# Reshaping a minibinder against NinB

Our target was the NinB protein from Variovorax, possibly just one domain of it.

Target sequence: MRTFTITDPGQYKAVVRALLPSVIDETQDGGKVELSIKRRRDTKTRLQEEKYHAMIGDIARQVSIYDGRMLPAGSWKRLLVNAFKHDTKDDADLLEDWHKFGDNLELIPALNNPGFVAVGEQTRRFSLKLGSAFIEWLYAFGAEKDVRWSTPKAWGDRPQH

The site was largely helical and rich in acidic side chains, with aromatic and small nonpolar residues among them. Against it we had a minibinder of 63 residues.

Starting binder: MTEEEAREELRRQHRILRKVKSQLERKGEEAQRRNFVRRSIRSMERFARRHGLEELLRELLAQ

A model of the two together, with the target as the first chain:
């Protein structure tokens, strides 16, 4: 499988040109070609996502909302990200990161009622700094709610001796 | 926000700082503990300055 990393839209033309010989070769004898595009994410960003998704799951299993009702992890994620953003919007360390993140939020009209819904993954566009700060914020939230954390993410982060 | 409410909020933030610090120490997550403590103290300092609670913060952090 061939993989190209594009960091600038101007590189698109060069990538398409580099693919053409392979496409010709694969289709001349009755083969088919599949092209896929996905967001390139580094390993640290992926590990952060796994960690805070596990933490959100722990919260969803252990914490009820204001009326005693339990919510699924997806609903909790929306509440927690909104509260995190609100709590840290004036943090000088995070101001630039929030500015960049806010420009990437996409809203589309709701299907069967007035209003808008957010589309896309709000946390997939977190910077490494926002992801770290969100994990720290979740630790504080969970400590106040006496959440027990299930995943020992530190298995790979422990000091080597 | 009243002065008494602000004092209680600062004490709450300090209790959470100590609890999370202990949790991260037990898990051996030294880098995350350091970053959490630094960010939390900075946040508490801003809050204390805004509400005139710098002495209370100094007392709490000395514990």
């Amino acid at each position: 499988m061939r993989t190209f990393t594009i960091t600038d839209p101007g590189q698109y033309k060069a990538v398409v040109r580099a693919l053409l010989p392979s496409v010709i070769d694969e289709t001349q004898d009755g083969g088919k070609v599949e092209l896929s595009i996905k967001r390139r994410r580094d390993t640290k960003t992926r590990l952060q996502e796994e960690k805070y998704h596990a933490m959100i799951g722990d919260i969803a299993r252990q914490v009820s909302i204001y009326d005693g009702r339990m919510l699924p992890a997806g609903s909790w994620k929306r509440l927690l990200v909104n509260a995190f953003k609100h709590d840290t919007k004036d943090d000088a360390d995070l101001l630039e990161d929030w500015h960049k993140f806010g420009d990437n939020l996409e809203l589309i009209p709701a299907l069967n009622n007035p209003g808008f819904v957010a589309v896309g993954e709000q946390t997939r566009r977190f910077s490494l700094k926002l992801g770290s700060a969100f994990i720290e914020w979740l630790y504080a939230f969970g400590a106040e709610k006496d959440v027990r954390w299930s995943t020992p993410k530190a298995w790979g982060d422990r000091p080597q001796h | 926000m009243t002065e008494e409410e602000a004092r209680e909020e600062l004490r709450r933030q300090h209790r959470i700082l100590r609890k999370v610090k202990s949790q991260l120490e037990r898990k051996g997550e030294e880098a995350q503990r350091r970053n959490f403590v630094r960010r939390s103290i900075r946040s508490m300092e801003r809050f204390a300055r805004r509400h005139g609670l710098e002495e209370l913060l100094r007392e709490l952090l000395a514990q």

Every structure and binding effect you will meet here came from prediction, not measurement.

The binder's first helix laid Ile16 on the target's Ala140 and Glu144, and Val20 and Leu24 on the target's Tyr139. Its second helix offered arginines to the target's Asp91, Asp93 and Glu136. Each variant was built on, and compared with, the best design so far, which I'll call the incumbent.

## K19W+R46W

Relative to the incumbent, K19W+R46W greatly weakened the predicted association. The binder's Lys19 had formed a salt bridge with the target's Asp146 and a hydrogen bond to its Ala143 backbone, while the binder's Arg46 had paired with the target's Asp91. The variant had no reliable placement. Tryptophan carries no charge, so lost ion pairs are a plausible cause.

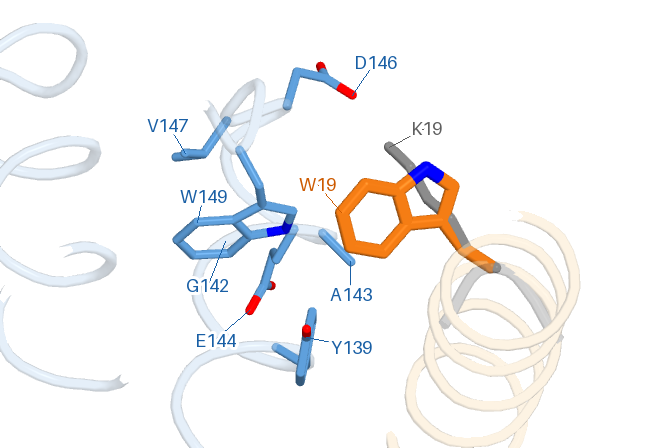
K19W on the earlier design's pose, with the old side chain gray, the new one orange, and target residues, including Ala143 and Asp146, blue. Dashes in these pictures mark polar contacts in a single prediction; only those that persist from model to model count as bonds in the text.

## K19W+K27Y

Here's what K19W+K27Y did: it lowered predicted affinity sharply. The binder's Lys27 had only grazed the target's Trp149, and the new pose was uncertain. Suspicion falls on Trp19, shared with the previous variant, but it was never tested alone.

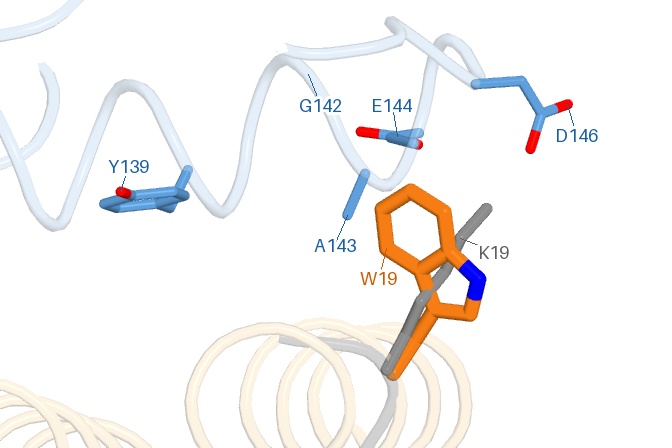
K19W laid onto the earlier design's pose, near the target's Ala143 and Asp146.

## K27Y+N35L

Next came K27Y+N35L, and the predicted outcome was a decline. The binder's Asn35 had just brushed the target's Glu136, and leucine may be a poor neighbor for a carboxylate. Without a dependable pose, we couldn't separate that from the tyrosine's effect.

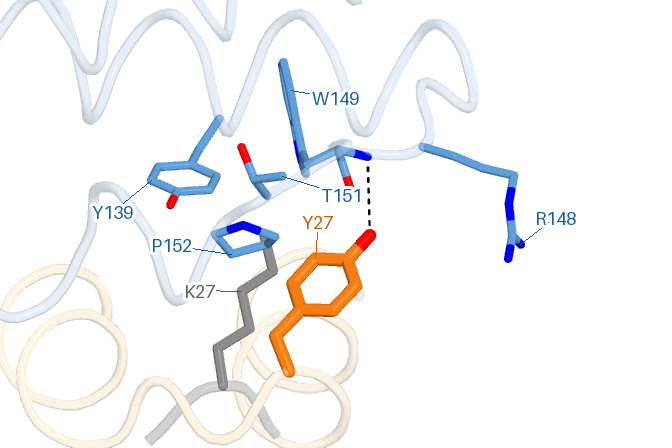
K27Y near the target's Tyr139 and Trp149.

## E29A

For this binder, E29A severely hindered predicted binding, and the pose became unreliable. Glu29, in the binder's loop, had made only slight contact with the target's Lys51. Attraction between their charges may have mattered, but so faint a contact hardly explains the loss.

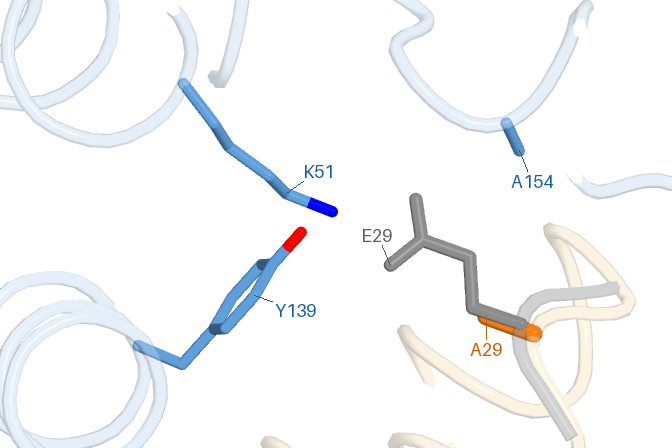
E29A on the earlier design's pose, with the target's Lys51 and Tyr139.

## E29A+A31G

The modelled interaction of E29A+A31G lost a great deal of strength against the incumbent. The binder's Ala31, in the second helix, had made no lasting target contact. Adding glycine there did not rescue E29A, and the placement remained doubtful.

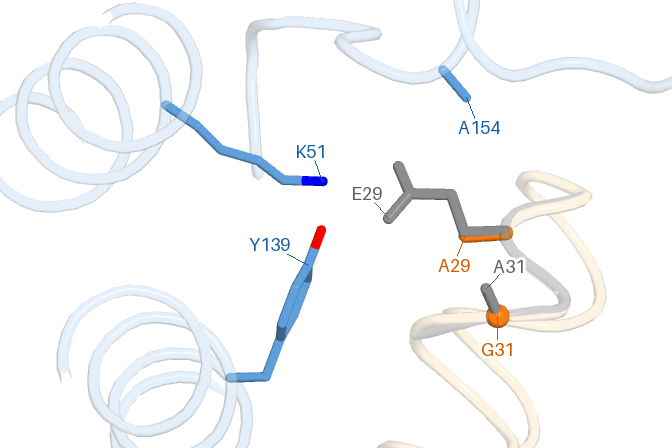
E29A+A31G laid onto the earlier design's pose, near the target's Lys51 and Tyr139.

## K27F+R39V

As far as predicted binding went, K27F+R39V was highly detrimental. The binder's Arg39 had bridged the target's Asp93 and Glu136 while resting on its Ala133. Short, neutral valine cannot span those acids, making it the likelier culprit, although Phe27 came with it and no clear pose emerged.

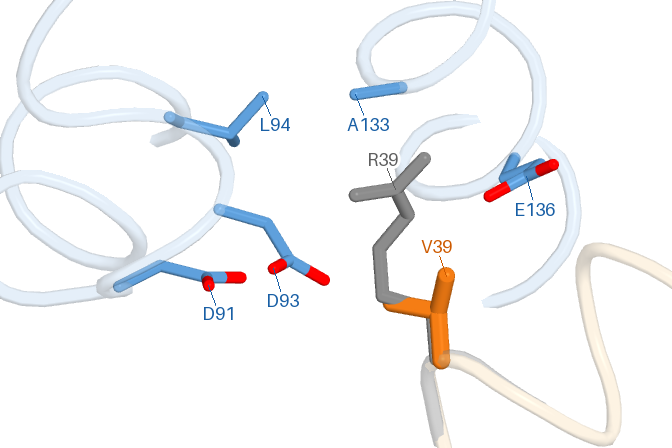
R39V among the target's Asp93, Ala133 and Glu136.

## L24F

Compared with the incumbent, L24F weakened the computed association. The binder's Leu24 had sat against the target's Tyr139. You might expect another ring to suit that spot, yet the variant found no trustworthy pose. Perhaps the larger, stiffer side chain did not fit.

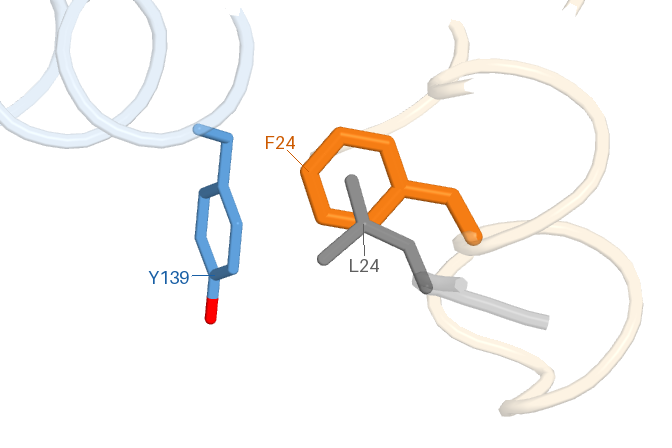
L24F beside the target's Tyr139.

## F36Y

What did F36Y do? It cut predicted affinity steeply. The binder's Phe36 had lain across the target's Glu136 and Ala140. Tyrosine adds only a hydroxyl, so I would infer that this group lacked room or a hydrogen-bond partner, though the pose was too uncertain to check.

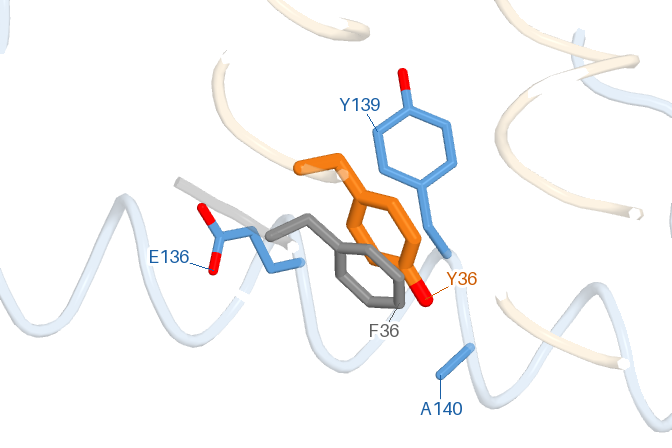
F36Y against the target's Glu136, Tyr139 and Ala140.

## K19R+R46Q

With K19R+R46Q, the predicted result was a decline, with no settled pose. Arginine kept the binder's positive charge near the target's Asp146 but changed its shape, while glutamine removed the charge facing the target's Asp91. Either could have been responsible.

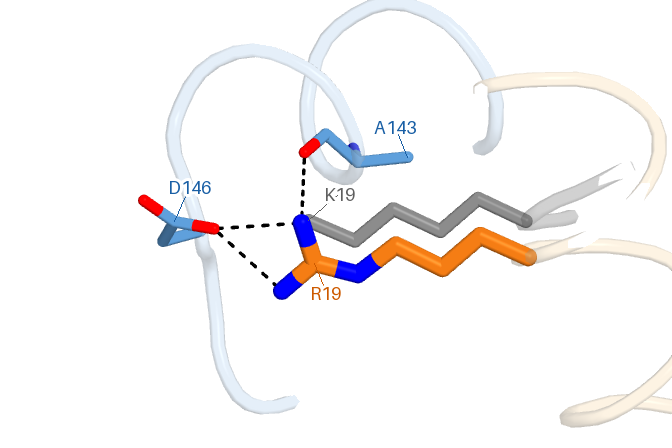
K19R near the target's Ala143 and Asp146.

## L24A+R46K

L24A+R46K greatly hindered this binder's modelled binding and left its placement unclear. Alanine trimmed away most of the side chain that had met the target's Tyr139, and lysine offered the target's Asp91 the same charge with less reach. Taken with L24F, this hints that binder position 24 preferred leucine's size, but Lys46 may have contributed.

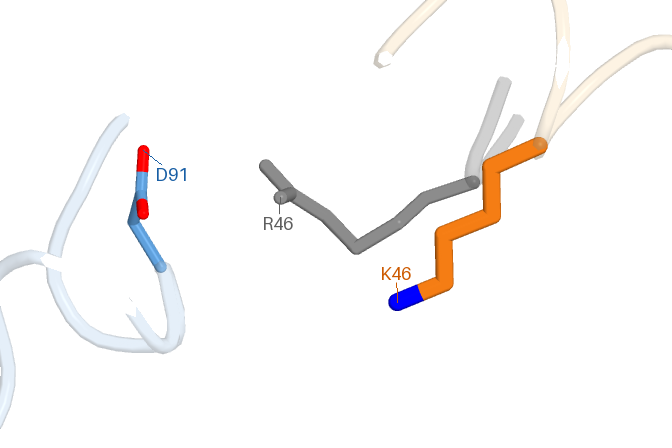
R46K beside the target's Asp91.

## K27M

The interaction made by K27M gained predicted strength over the incumbent. Where the binder's lysine had skimmed the target's Trp149, methionine settled against it. A flexible, uncharged side chain plausibly suits that ring; the earlier aromatics at this position had always come with other substitutions.

Elsewhere, the binder's Arg42 lost its salt bridge to the target's Asp93, and the binder's Arg39 and Arg46 lost packing against the target's Ala133 and Asp91, respectively. Even so, K27M became the incumbent.

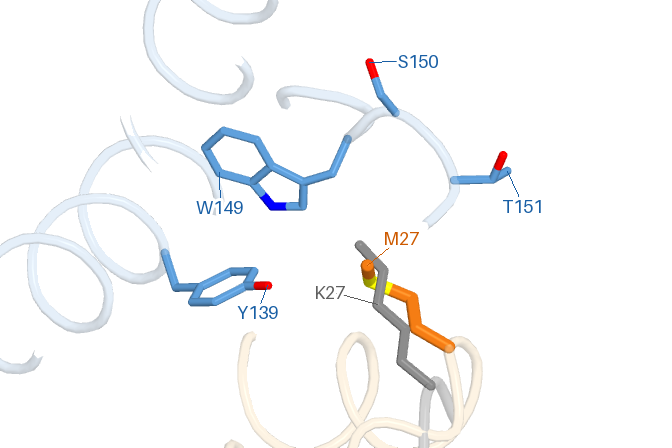
K27M with the target's Tyr139 and Trp149.

## Q32M

In terms of predicted binding, Q32M was roughly neutral. The binder's Gln32 had been hydrogen-bonded to the target's Lys51 and had leaned on its Tyr139; methionine met the target's Ile135 instead. The binder also lost packing from Met27 to the target's Trp149 and from Arg39 to the target's Glu136. Gains and losses may have cancelled, and the incumbent stayed.

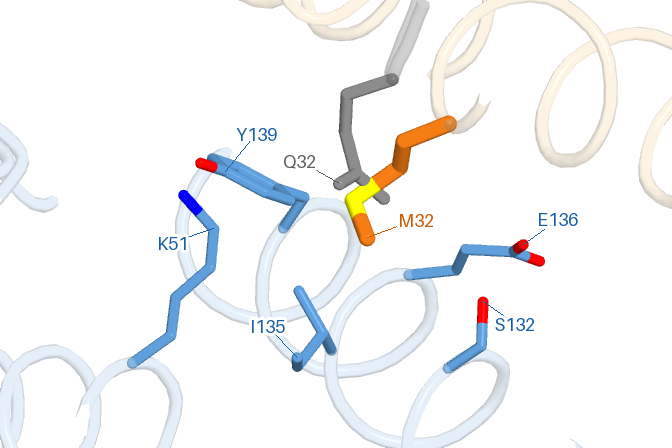
Q32M among the target's Lys51, Ile135 and Tyr139.

## R26G+Q32R

Relative to the incumbent, R26G+Q32R strengthened the predicted association. The binder's Arg32 gave up the hydrogen bond to the target's Lys51 but lay along both its Ile135 and Tyr139, a job suited to arginine's long stem. The binder's Arg39 again lost packing on the target's Glu136.

Binder position 26 had no persistent target contact before or after, yet we can't exclude a contribution from glycine. Both substitutions were carried forward.

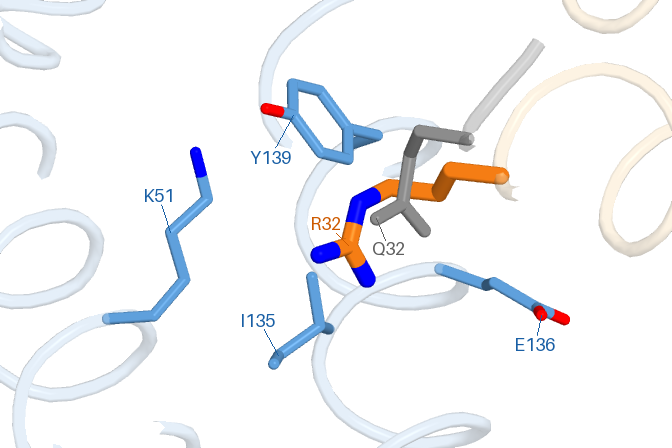
Q32R with the target's Lys51, Ile135 and Tyr139.

## N35Y+R42K

Here's the effect of N35Y+R42K: predicted affinity fell a long way, and the pose became doubtful. The binder's Asn35 had been lightly touching the target's Glu136, and its Arg42 the target's Asp91 and Asp93. Tyrosine may have crowded the site, but such marginal contacts don't account for the result.

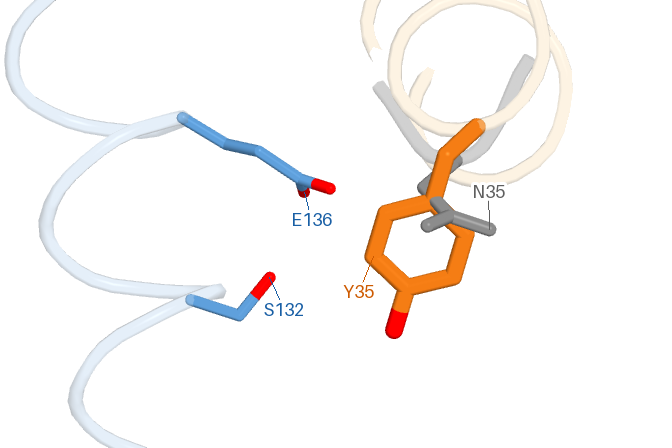
N35Y near the target's Ser132 and Glu136.

## I16N+R42Q

We then had I16N+R42Q, and the outcome was a large predicted decline. The binder's Ile16 had covered the target's Ala140 and Glu144, a packing role for which polar asparagine seems ill suited. Glutamine at binder position 42 also removed a charge near the target's aspartates. With no credible pose, we couldn't divide the blame.

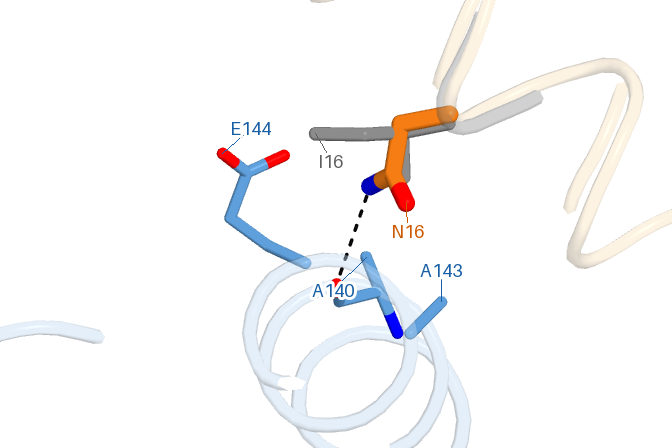
I16N facing the target's Ala140, Ala143 and Glu144.

## N35S+S40W

For this binder, N35S+S40W helped predicted binding. The binder's Ser35 hydrogen-bonded to the target's Glu136, which asparagine had only brushed. The binder's Ser40 had made no regular target contact, whereas Trp40 reached the target's Ala140. A small donor beside an acid and a broad ring over an alanine both make chemical sense, but neither was tested alone. This variant became the incumbent.

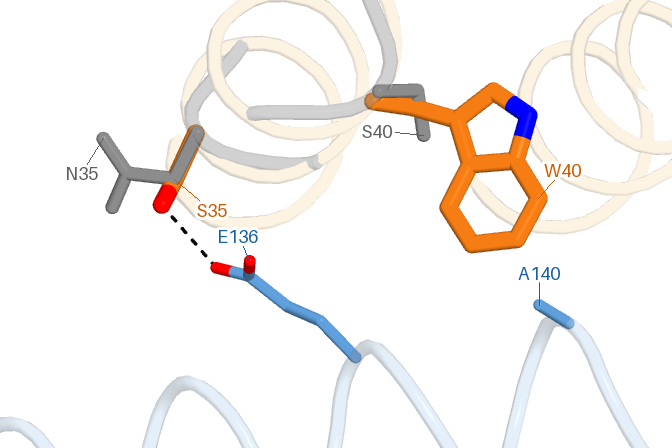
N35S+S40W with the target's Glu136 and Ala140.

## Q13L+E30P

The modelled interaction of Q13L+E30P kept about the strength of the incumbent. Neither binder position engaged the target consistently, before or after, which may explain the tolerance. The binder's Arg42 regained its salt bridge to the target's Asp93, but the pair was not kept.

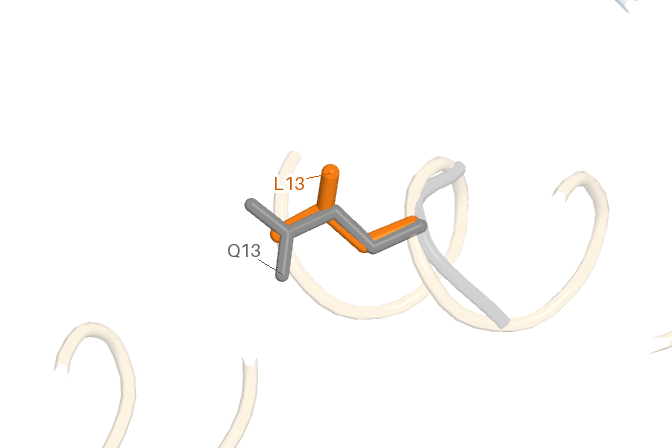
Q13L, with no target residue near enough to be drawn.

## Where we arrived

The best design overall carried R26G+K27M+Q32R+N35S+S40W. Its predicted binding was far better than at the start, and its interface was modelled with confidence.

Final binder: MTEEEAREELRRQHRILRKVKSQLEGMGEEARRRSFVRRWIRSMERFARRHGLEELLRELLAQ

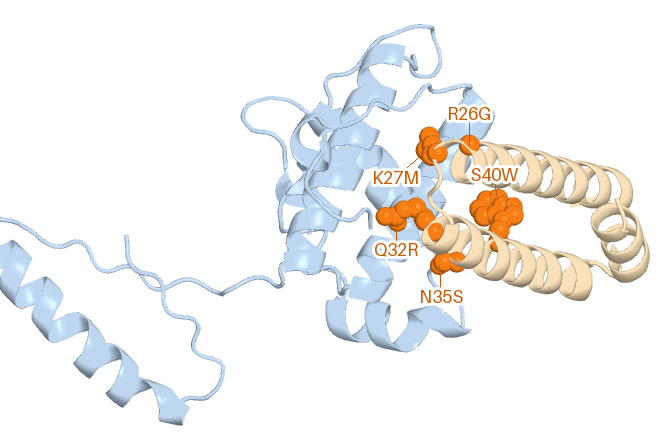
The final complex, with the target pale blue, the binder pale orange, and side chains that differ from the start as orange spheres.

## What this target wants

Let me leave you with what the predictions favored. First came a fitted nonpolar core. The binder's Val20, Leu24 and Met27 gathered on the target's Tyr139, with Met27 also meeting the target's Trp149. The binder's Ile16, Phe36 and Trp40 covered the target's Ala140.

Around that core, they favored complementary charge. Reading binder first and target second, Arg12 paired with Glu144, Lys19 with Asp146, Glu29 with Lys51, Arg39 with Asp93 and Glu136, and Arg46 with Asp91.

They also favored a small hydrogen-bond donor at binder position 35, facing the target's Glu136, and a long side chain at binder position 32. There, arginine ended up along the target's Ile135, Tyr139 and His161, hydrogen-bonding to the histidine's backbone.

What should you avoid? The clearest predicted penalties came from the lone substitutions L24F, F36Y and E29A. The paired variants cautioned, less decisively, against making binder position 16 polar, shrinking 24, putting bulk at 35, or replacing the basic residues at 19, 39, 42 and 46.